User: What stands out at this site is a positively charged pair, two neighbouring arginines in one loop of the target. The target is a leucine-rich repeat protein from Perkinsela sp. CCAP 1560/4, and the binder is a nanobody.
Target sequence: MFLVIACTIATVAGISGADDQQQIQTHCQRECMRKTVNERSAECLQLSSRRVNISDSNCCDWIGVTCLNQLILGIMWDGGTSVKIQSLAWLPASLVVVKIPGKWIRTNLETRLLPKKLRYVNFSRCGLYGPLELRDLPVALEELQLCKNNFTGEIRLTSLPPRMRIIDLERNEITRAFVSNDRLPGSLEKVDLFSTNGPRLVCLDEEEADRRIHLDKLYPKPRVY
Starting nanobody: EVQLQASGGGFVQPGGSLRLSCAASGYFDSNINVGWFRQAPGKEREFVSAIINLGIRLTYYADSVKGRFTISRDNSKNTVYLQMNSLRAEDTATYYCAPLRPSGPIDNAESYDYWGQGTQVTVSS

Structure prediction before any mutation:
């Protein structure tokens, strides 16, 4: 948080030169990434890249990292990538796509701390637990994959991001989901809430819940890219 | 590994339009990330546009072509297109498309492999 604020303050203070501002942004990004993964993982991701002889740590050359204009655009670390993630609170602010299925983090997910430019999130099978606040999701978010975690309590589908398409919360421990059909974004294709013992829908508008909200296995899952 | 081949170049007057195609010589995975670059004689290849599938479809453009060029994909034809409108003399170059490596900056030619032949675009009176 303070690193992001410090970079913003330097830009506002009129620090001149595009090169100086770029260096500050990439330094802050590098520090965010080193807070996101442990030091051994950072070293392994860099050494395993096909680019050798990197004298300065450049997170854009890490395995599974994609950049534009030297800023991180995407992080893709699945089961074939050995990485230990220590925090989801420090994801770099430029991030648009993050896919880390199966990376055991075992923490609460504070949705208000997610980068605001995110459009695609996959934290399936990450050991996430506690309550899930959907109203604080990034405004640009289109797809949220959170299946097979330990989220509990109630969720509200009444303040979803306006471009949301898919929410996969299959096999969690959610007990109730509040829905109002007229509050669902027009872009919505599917909300998967299937679990052996969950959840009960609470329809706030006293109408039958929209059929895009799935509680059972009769609907096939969307194919994943 | 797939090699991509650009086609559809030609001569066009300033202000004109042209559509380039980028097609695979083998299996074309709808998840393959594709970038367009161009190279004028005596200059380095420069980034033009990219279409990236990271679970969602993302498109990016160099500042010099933003608003004039549009990248798109037709999965039924296994082809990526670059629609170029309002062409200028400085758009004259050989245009290349290539697949992005699994990681790296999308606007850096070193992040791409398996460059095929390019297609010449010439914008002149």
């Amino acid at each position: 948080m303070f690193l992001v604020i410090a970079c913003t303050i330097a830009t506002v203070a009129g620090i001149s030169g595009a090169d100086d501002q770029q260096q500050i942004q990439t330094h802050c990004q590098r520090e965010c990434m080193r807070k996101t993964v442990n030091e051994r993982s950072a070293e392994c991701l860099q050494l395993s890249s096909r680019r050798v002889n990197i004298s300065d740590s450049n997170c854009c050359d890490w395995i599974g990292v994609t950049c534009l204009n030297q800023l991180i655009l995407g992080i893709m670390w699945d089961g074939g990538t050995s990485v230990k993630i220590q925090s989801l609170a420090w994801l770099p602010a430029s991030l648009v796509v993050v896919k880390i299925p199966g990376k055991w983090i075992r923490t609460n997910l504070e949705t208000r701390l997610l980068p605001k430019k995110l459009r695609y999130v996959n934290f399936s099978r990450c050991g996430l637990y506690g309550p899930l606040e959907l109203r604080d999701l990034p405004v640009a978010l289109e797809e949220l994959q959170l299946c097979k975690n330990n989220f509990t309590g109630e969720i509200r589908l009444t303040s979803l991001p306006p471009r949301m398409r898919i929410i996969d919360l299959e096999r969690n421990e959610i007990t109730r989901a509040f829905v109002s059909n007229d509050r669902l974004p027009g872009s919505l294709e599917k909300v998967d809430l299937f679990s052996t013992n969950g959840p009960r829908l609470v329809c706030l508008d006293e109408e039958e819940a929209d059929r895009r909200i799935h509680l059972d296995k009769l609907y096939p899952k969307p194919r994943v890219y | 590994e797939v090699q991509l081949q650009a086609s559809g170049g030609g001569f066009v007057q300033p202000g004109g339009s042209l559509r380039l195609s980028c097609a695979a010589s083998g299996y074309f995975d709808s998840n393959i990330n594709v970038g367009w670059f161009r190279q004028a004689p005596g200059k380095e290849r420069e980034f033009v546009s990219a279409i990236i599938n990271l679970g969602i479809r993302l498109t990016y453009y160099a500042d010099s072509v933003k608003g004039r060029f549009t990248i798109s994909r037709d999965n039924s034809k296994n082809t990526v297109y670059l629609q170029m409108n309002s062409l200028r003399a400085e758009d004259t170059a050989t245009y290349y498309c290539a697949p992005l490596r699994p990681s790296g900056p999308i606007d850096n030619a070193e992040s791409y492999d398996y460059w095929g032949q390019g297609t010449q675009v010439t914008v002149s009176s």
How does the nanobody meet that pair, and what else does it touch?

Reply: In the starting model, the binder's Glu110 forms a salt bridge with target Arg51, and its Asp113 does the same with Arg50. Both acids are in CDR3, which also runs along the target strand holding Val65 and Cys67 and bonds to it backbone to backbone. CDR2 supplies greasy side chains for Met76, Val97 and their neighbours. Residues are numbered sequentially along each chain. The structures are computed, not measured, and so is every effect on binding, judged from how a structure prediction model scored the interface.

User: Start in CDR3. How would you characterise the impact of Pro105Leu + Asp107Ile on the bound state?

Reply: The bound state is predicted to be destabilised, so the parent stays as it is. Pro105 packs against Cys60, and Leu105 spreads further, onto Cys67 and Gln70. Asp107 hydrogen-bonds to the backbone of Asn69 and rests on Leu68, whereas Ile107 only packs on Asn69. Losing that polar bond may be the cost, since isoleucine's side chain cannot form one, but the round doesn't separate the two substitutions.

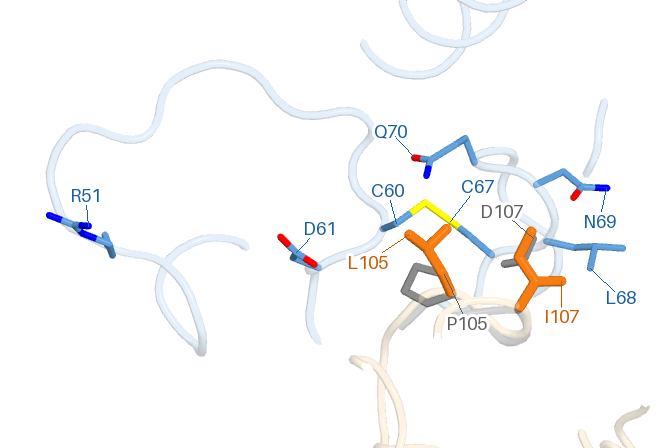
Pro105Leu + Asp107Ile near target residues Cys60, Cys67, Leu68 and Asn69, with the old side chains in gray, the new ones in orange and the target's residues in blue. Throughout, dashed lines are the polar contacts of just the one model drawn; the text follows the consensus of the predictions, so the two can differ.

User: What is the expected binding outcome of Asp107Glu, a longer acid at the same CDR3 position?

Reply: Probably unchanged binding, and the parent is kept. Glu107 does what Asp107 does: it packs on Leu68 and hydrogen-bonds to the backbone of Asn69. The likely reason is that the acidic group is retained and the extra length is tolerated.

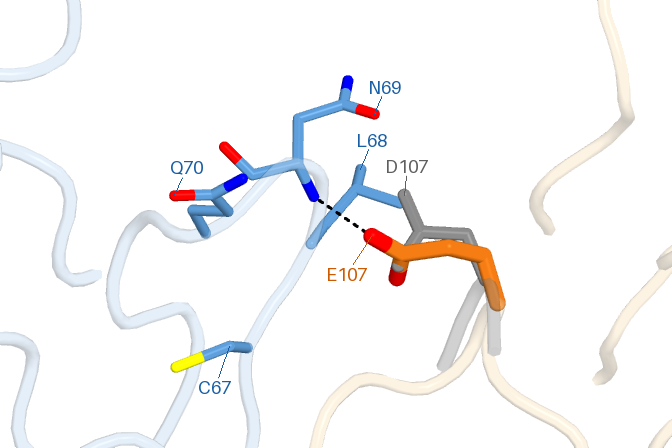
Asp107Glu near target residues Leu68 and Asn69.

User: Moving to CDR2, what happens to binding in the Gly55Leu variant?

Reply: It likely goes down, and the parent stands. Gly55 has only marginal contact with Lys99, Tyr120 and Glu143, while Leu55 packs on both Lys99 and Tyr120. More contact comes with a worse prediction, so the contacts don't explain the result. One possibility is that a bulky side chain is poorly accommodated where glycine has none.

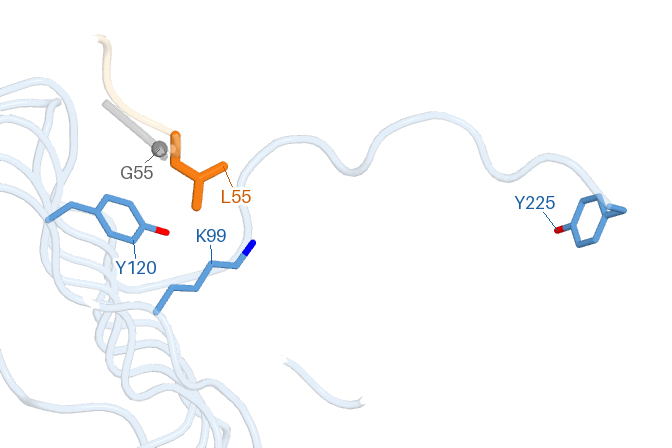
Gly55Leu near target residues Lys99 and Tyr120.

User: Is Leu100Phe, early in CDR3, expected to be affinity-enhancing or affinity-reducing?

Reply: Expected to be enhancing, so Phe100 enters the parent. Leu100 has no steady contact with the target, and Phe100 packs on Thr66. In the same model, however, the salt bridge between the binder's Glu110 and target Arg51 is no longer seen. With one contact gained and another lost, the contacts don't clearly account for the improvement.

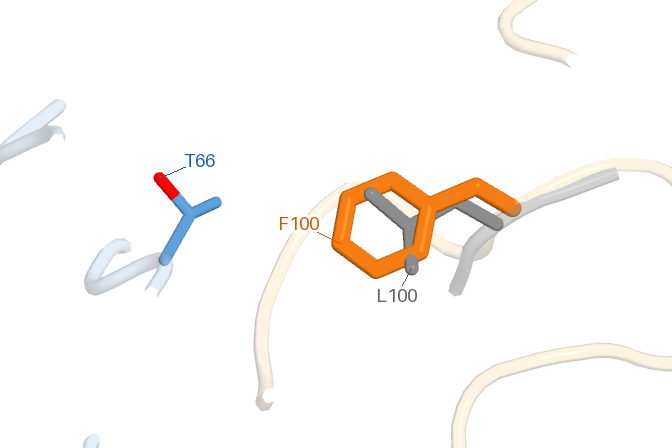
Leu100Phe near target residue Thr66.

User: Would Leu54Val + Leu58Asn, both in CDR2, be a step backward for this binder?

Reply: Yes, predicted binding worsens by a large margin, and the parent is unchanged. Leu54 packs on Met76 and Val97, but the shorter Val54 keeps only Val97. Leu58 packs on Val96, and Asn58 swaps that for a hydrogen bond to Arg119. The probable problem is lost hydrophobic packing, though the two substitutions can't be told apart here.

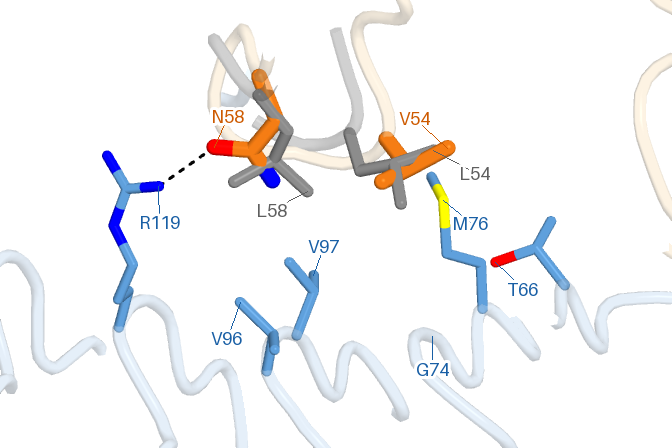
Leu54Val + Leu58Asn near target residues Met76, Val96, Val97 and Arg119.

User: Is Phe28Ile + Ile56Val, one substitution in CDR1 and one in CDR2, likely to hurt the interaction with the target?

Reply: No, the interaction probably stays the same, and the parent is retained. Position 28 has no steady target contact before or after. Ile56 packs on Val97, Arg119 and Tyr120; Val56 gives up Val97 but keeps the other two and adds Glu142. Valine is only slightly smaller and just as greasy, which may be why so little changes.

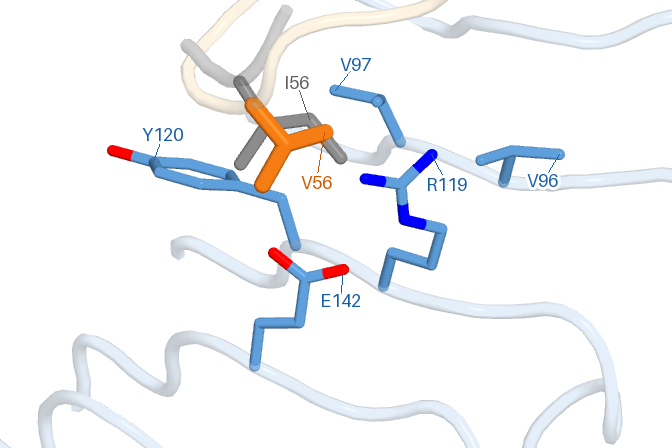
Ile56Val near target residues Val97, Arg119, Tyr120 and Glu142.

User: How would you characterise the impact of Leu58Val, again in CDR2, on the bound state?

Reply: The bound state is predicted to be destabilised, and the parent remains. Leu58 packs on Val96, while Val58 makes only faint contact with Arg119. Gains elsewhere, including a restored salt bridge from the binder's Glu110 to Arg51, don't offset this in the prediction. Valine is still hydrophobic, so its shorter reach is the likelier cause.

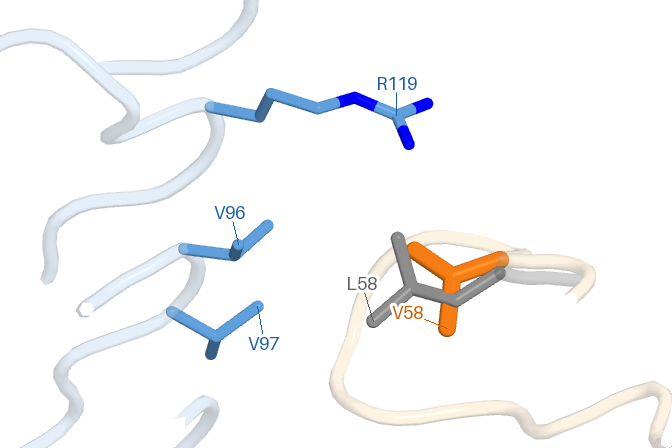
Leu58Val near target residues Val96 and Arg119.

User: What is the expected binding outcome of Ser111Gln, late in CDR3?

Reply: Probably unchanged binding, so the parent carries on. Ser111 has no steady contact with the target. Gln111 is long enough to hydrogen-bond with Arg51, and the binder's Ile106 also comes to rest on Leu68. Apparently these additions are worth little here, and the contacts don't say why.

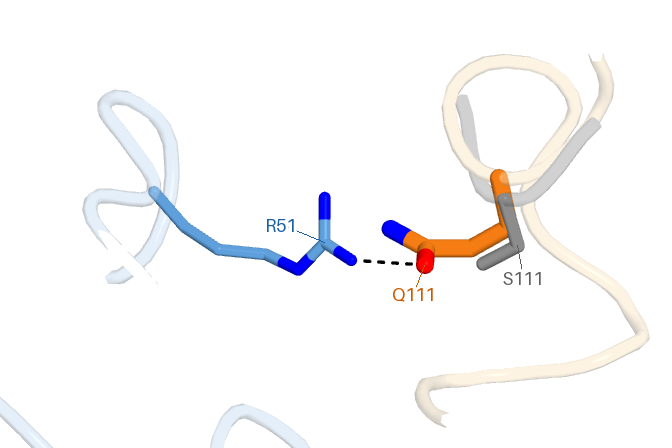
Ser111Gln near target residue Arg51.

User: What happens to binding in the Leu58Thr + Gly104Asp variant, which joins a CDR2 substitution to one in CDR3?

Reply: It likely goes down, and by a lot; the parent is not replaced. Leu58 packs on Val96, and Gly104 makes backbone-to-backbone hydrogen bonds with Val65 and Cys67. For Thr58 and Asp104 the model is too unsure of the placement for any contacts to be read. Threonine is smaller and more polar than leucine, and aspartate puts a charge where there was no side chain. Either could be responsible.

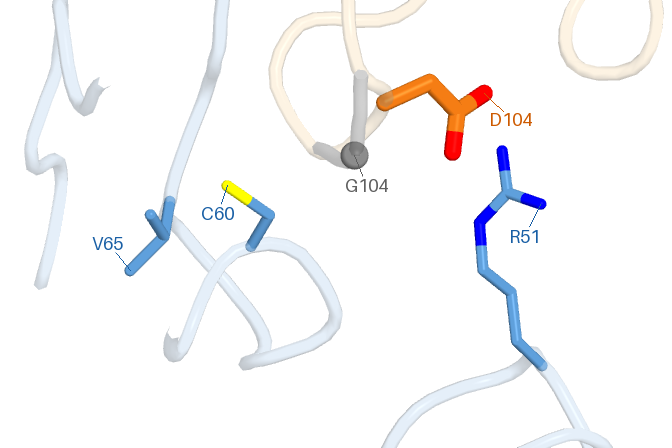
Gly104Asp near target residues Arg51, Cys60 and Val65.

User: Is Ile106Asn, in the middle of CDR3, expected to be affinity-enhancing or affinity-reducing?

Reply: Expected to be strongly reducing, and the parent keeps Ile106. That residue's backbone bonds to the backbone of Cys67. With Asn106 the whole predicted pose shifts: position 106 loses steady contact, Gly104 loses its backbone bonds to Val65 and Cys67, and Phe100 leaves Thr66. Leu54 finds Thr66 and Leu73 instead. A polar side chain probably suits this spot poorly.

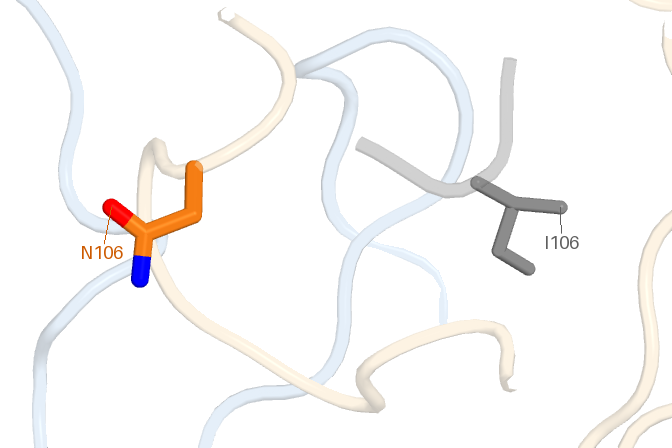
Ile106Asn, with the old binder laid onto the new pose; no target residue is close enough to be drawn.

User: Would Phe100Ile be a step backward for this binder?

Reply: No, more like standing still, according to the prediction, and Phe100 stays in the parent. Phe100 packs on Thr66, and Ile100 has no steady contact. Meanwhile the binder's Phe47 and Ile106 both settle on Leu68, which may compensate. The aromatic ring therefore doesn't look essential, and the Thr66 contact alone is a weak explanation for the earlier gain at this position.

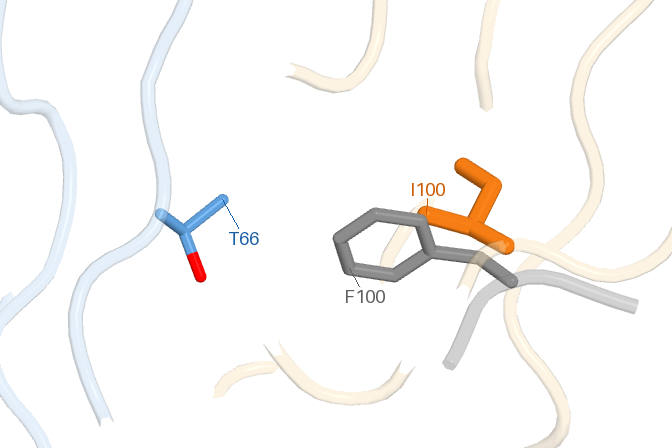
Phe100Ile near target residue Thr66.

User: Is Arg101Lys + Gly104Tyr, both in CDR3, likely to hurt the interaction with the target?

Reply: Yes, it likely hurts it, and the parent is left alone. Position 101 has no steady contact as either arginine or lysine, and its positive charge is kept. Gly104 trades its backbone bonds with Val65 and Cys67 for a tyrosine side chain packed on Arg51. The bulk of tyrosine may be what disturbs that backbone pairing, though the substitutions were made together.

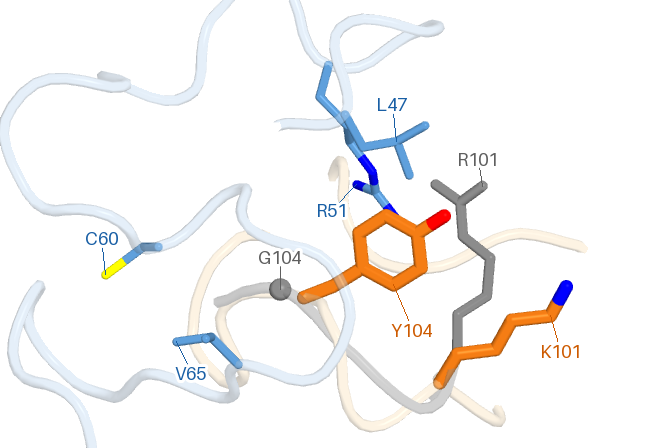
Arg101Lys + Gly104Tyr near target residues Arg51, Cys60 and Val65.

User: How would you characterise the impact of Ile106Thr on the bound state?

Reply: The bound state is predicted to be destabilised, so Ile106 stays in the parent. Thr106 preserves the backbone pairing with Cys67, and its side chain even adds a hydrogen bond to that residue's backbone. The prediction still worsens, plainly but less drastically than with asparagine. Threonine is more polar than isoleucine, and that loss of greasy character is the likely cost.

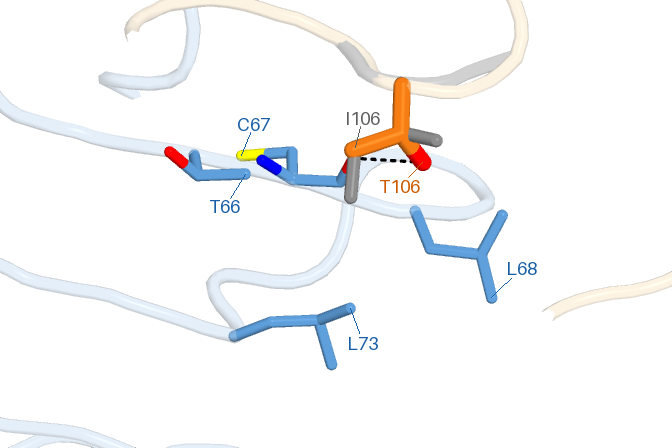
Ile106Thr near target residues Thr66, Cys67 and Leu68.

User: What is the expected binding outcome of Ile56Phe + Arg57Trp, side by side in CDR2?

Reply: Probably diminished binding, and the parent holds. Phe56 keeps Arg119 and Tyr120 and adds Glu142, but leaves Val97. Arg57 only grazes Arg119, and Trp57 has no steady contact. Val56 also left Val97 without a predicted penalty, so that loss alone is a poor explanation. The added aromatic bulk may be unwelcome, at one position or both.

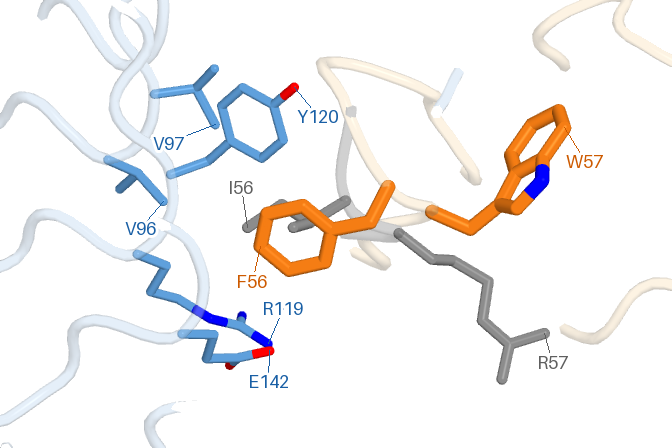
Ile56Phe + Arg57Trp near target residues Val97, Arg119, Tyr120 and Glu142.

User: What happens to binding in the Gly55Trp + Arg57Asp variant, also in CDR2?

Reply: It likely goes down, and the parent is unchanged. Trp55 packs on Val97 and Tyr120, where Gly55 has only slight contact with Lys99 and Tyr120. Asp57 loses arginine's light touch on Arg119. At the same time, neighbouring Ile56 loses Val97 and Arg119. The large tryptophan may be crowding Ile56 out, but the part played by Asp57 is unknown.

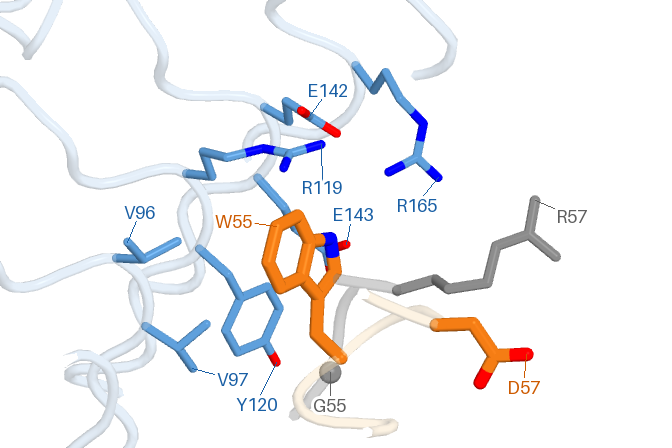
Gly55Trp + Arg57Asp near target residues Val97, Arg119 and Tyr120.

User: Is Ser103Arg + Pro105Asn, on either side of Gly104 in CDR3, expected to be affinity-enhancing or affinity-reducing?

Reply: Expected to be enhancing, and both substitutions join the parent. Ser103 packs only on Gly64. Arg103 hydrogen-bonds to Ser48 and to the backbones of Ser48 and Asp61, and packs on Asp61, Trp62 and Ile63. Pro105 has slight contact with Cys60, Asp61 and Cys67; Asn105 packs on Cys60 and hydrogen-bonds to the backbone of Gln70. Longer reach and new polar groups plausibly help, but the credit can't be divided.

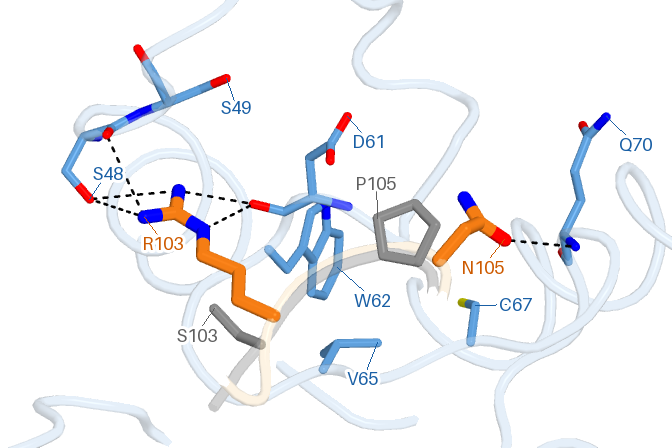
Ser103Arg + Pro105Asn near target residues Ser48, Asp61, Trp62 and Gln70.

User: Would Pro102Gly, in the same loop, be a step backward for this binder?

Reply: No, more like standing still, as far as the prediction shows, and the parent keeps Pro102. The backbone of Pro102 hydrogen-bonds to Thr66, while Gly102 only brushes Val65 and Thr66. Asn105 also loses its packing on Cys60, and Ile106 its packing on Thr66. The contacts suggest a loss that the prediction doesn't register, and they don't show why.

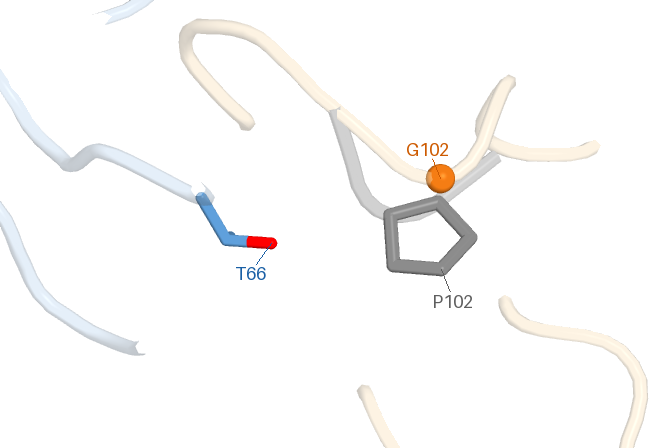
Pro102Gly near target residue Thr66.

User: Which design is the overall best, and how does it differ from the start?

Reply: It is the parent carrying Leu100Phe, Ser103Arg and Pro105Asn, and it is predicted to bind better than the starting nanobody. Whether it really binds is unknown.
Final nanobody: EVQLQASGGGFVQPGGSLRLSCAASGYFDSNINVGWFRQAPGKEREFVSAIINLGIRLTYYADSVKGRFTISRDNSKNTVYLQMNSLRAEDTATYYCAPFRPRGNIDNAESYDYWGQGTQVTVSS

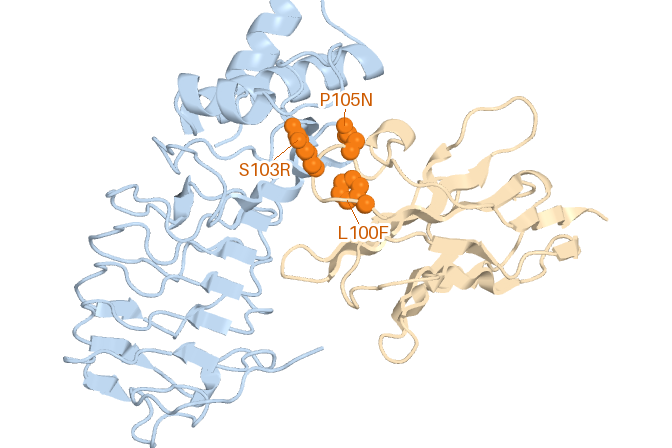
The whole final complex, with the target in pale blue, the binder in pale orange and the side chains that differ from the start as orange spheres.

User: What does this target want from a binder?

Reply: The predictions favor a greasy CDR2 beside a CDR3 that pairs with the target's strand and offers polar groups around it. In CDR2, keep leucine at 58: valine alone is predicted to be worse. Leucine at 54 also looks valuable, though its valine replacement was tested only alongside Leu58Asn. Position 56 appears to accept isoleucine or valine. Leave glycine at 55, where leucine alone lowers the prediction and tryptophan does so in company.

In CDR3, position 106 needs a hydrophobic side chain; asparagine and threonine both cost binding in the models, even though threonine keeps the backbone bond. Glycine at 104 seems best left bare, although both replacements came with other substitutions. At 107 either acid serves for Asn69's backbone. Arginine at 103 and asparagine at 105 are favored as a pair. Phenylalanine at 100 is predicted to beat leucine, but isoleucine does about as well.

Glu110 and Asp113 suit the arginine pair by charge, though neither was varied. Arg101 sits close to Arg50 with the same charge, so a neutral or acidic residue there is a reasonable idea that remains untested. Above all, avoid polar replacements at 58 and 106, and don't count contacts alone: several substitutions here gain contacts and are still predicted to bind no better, or worse.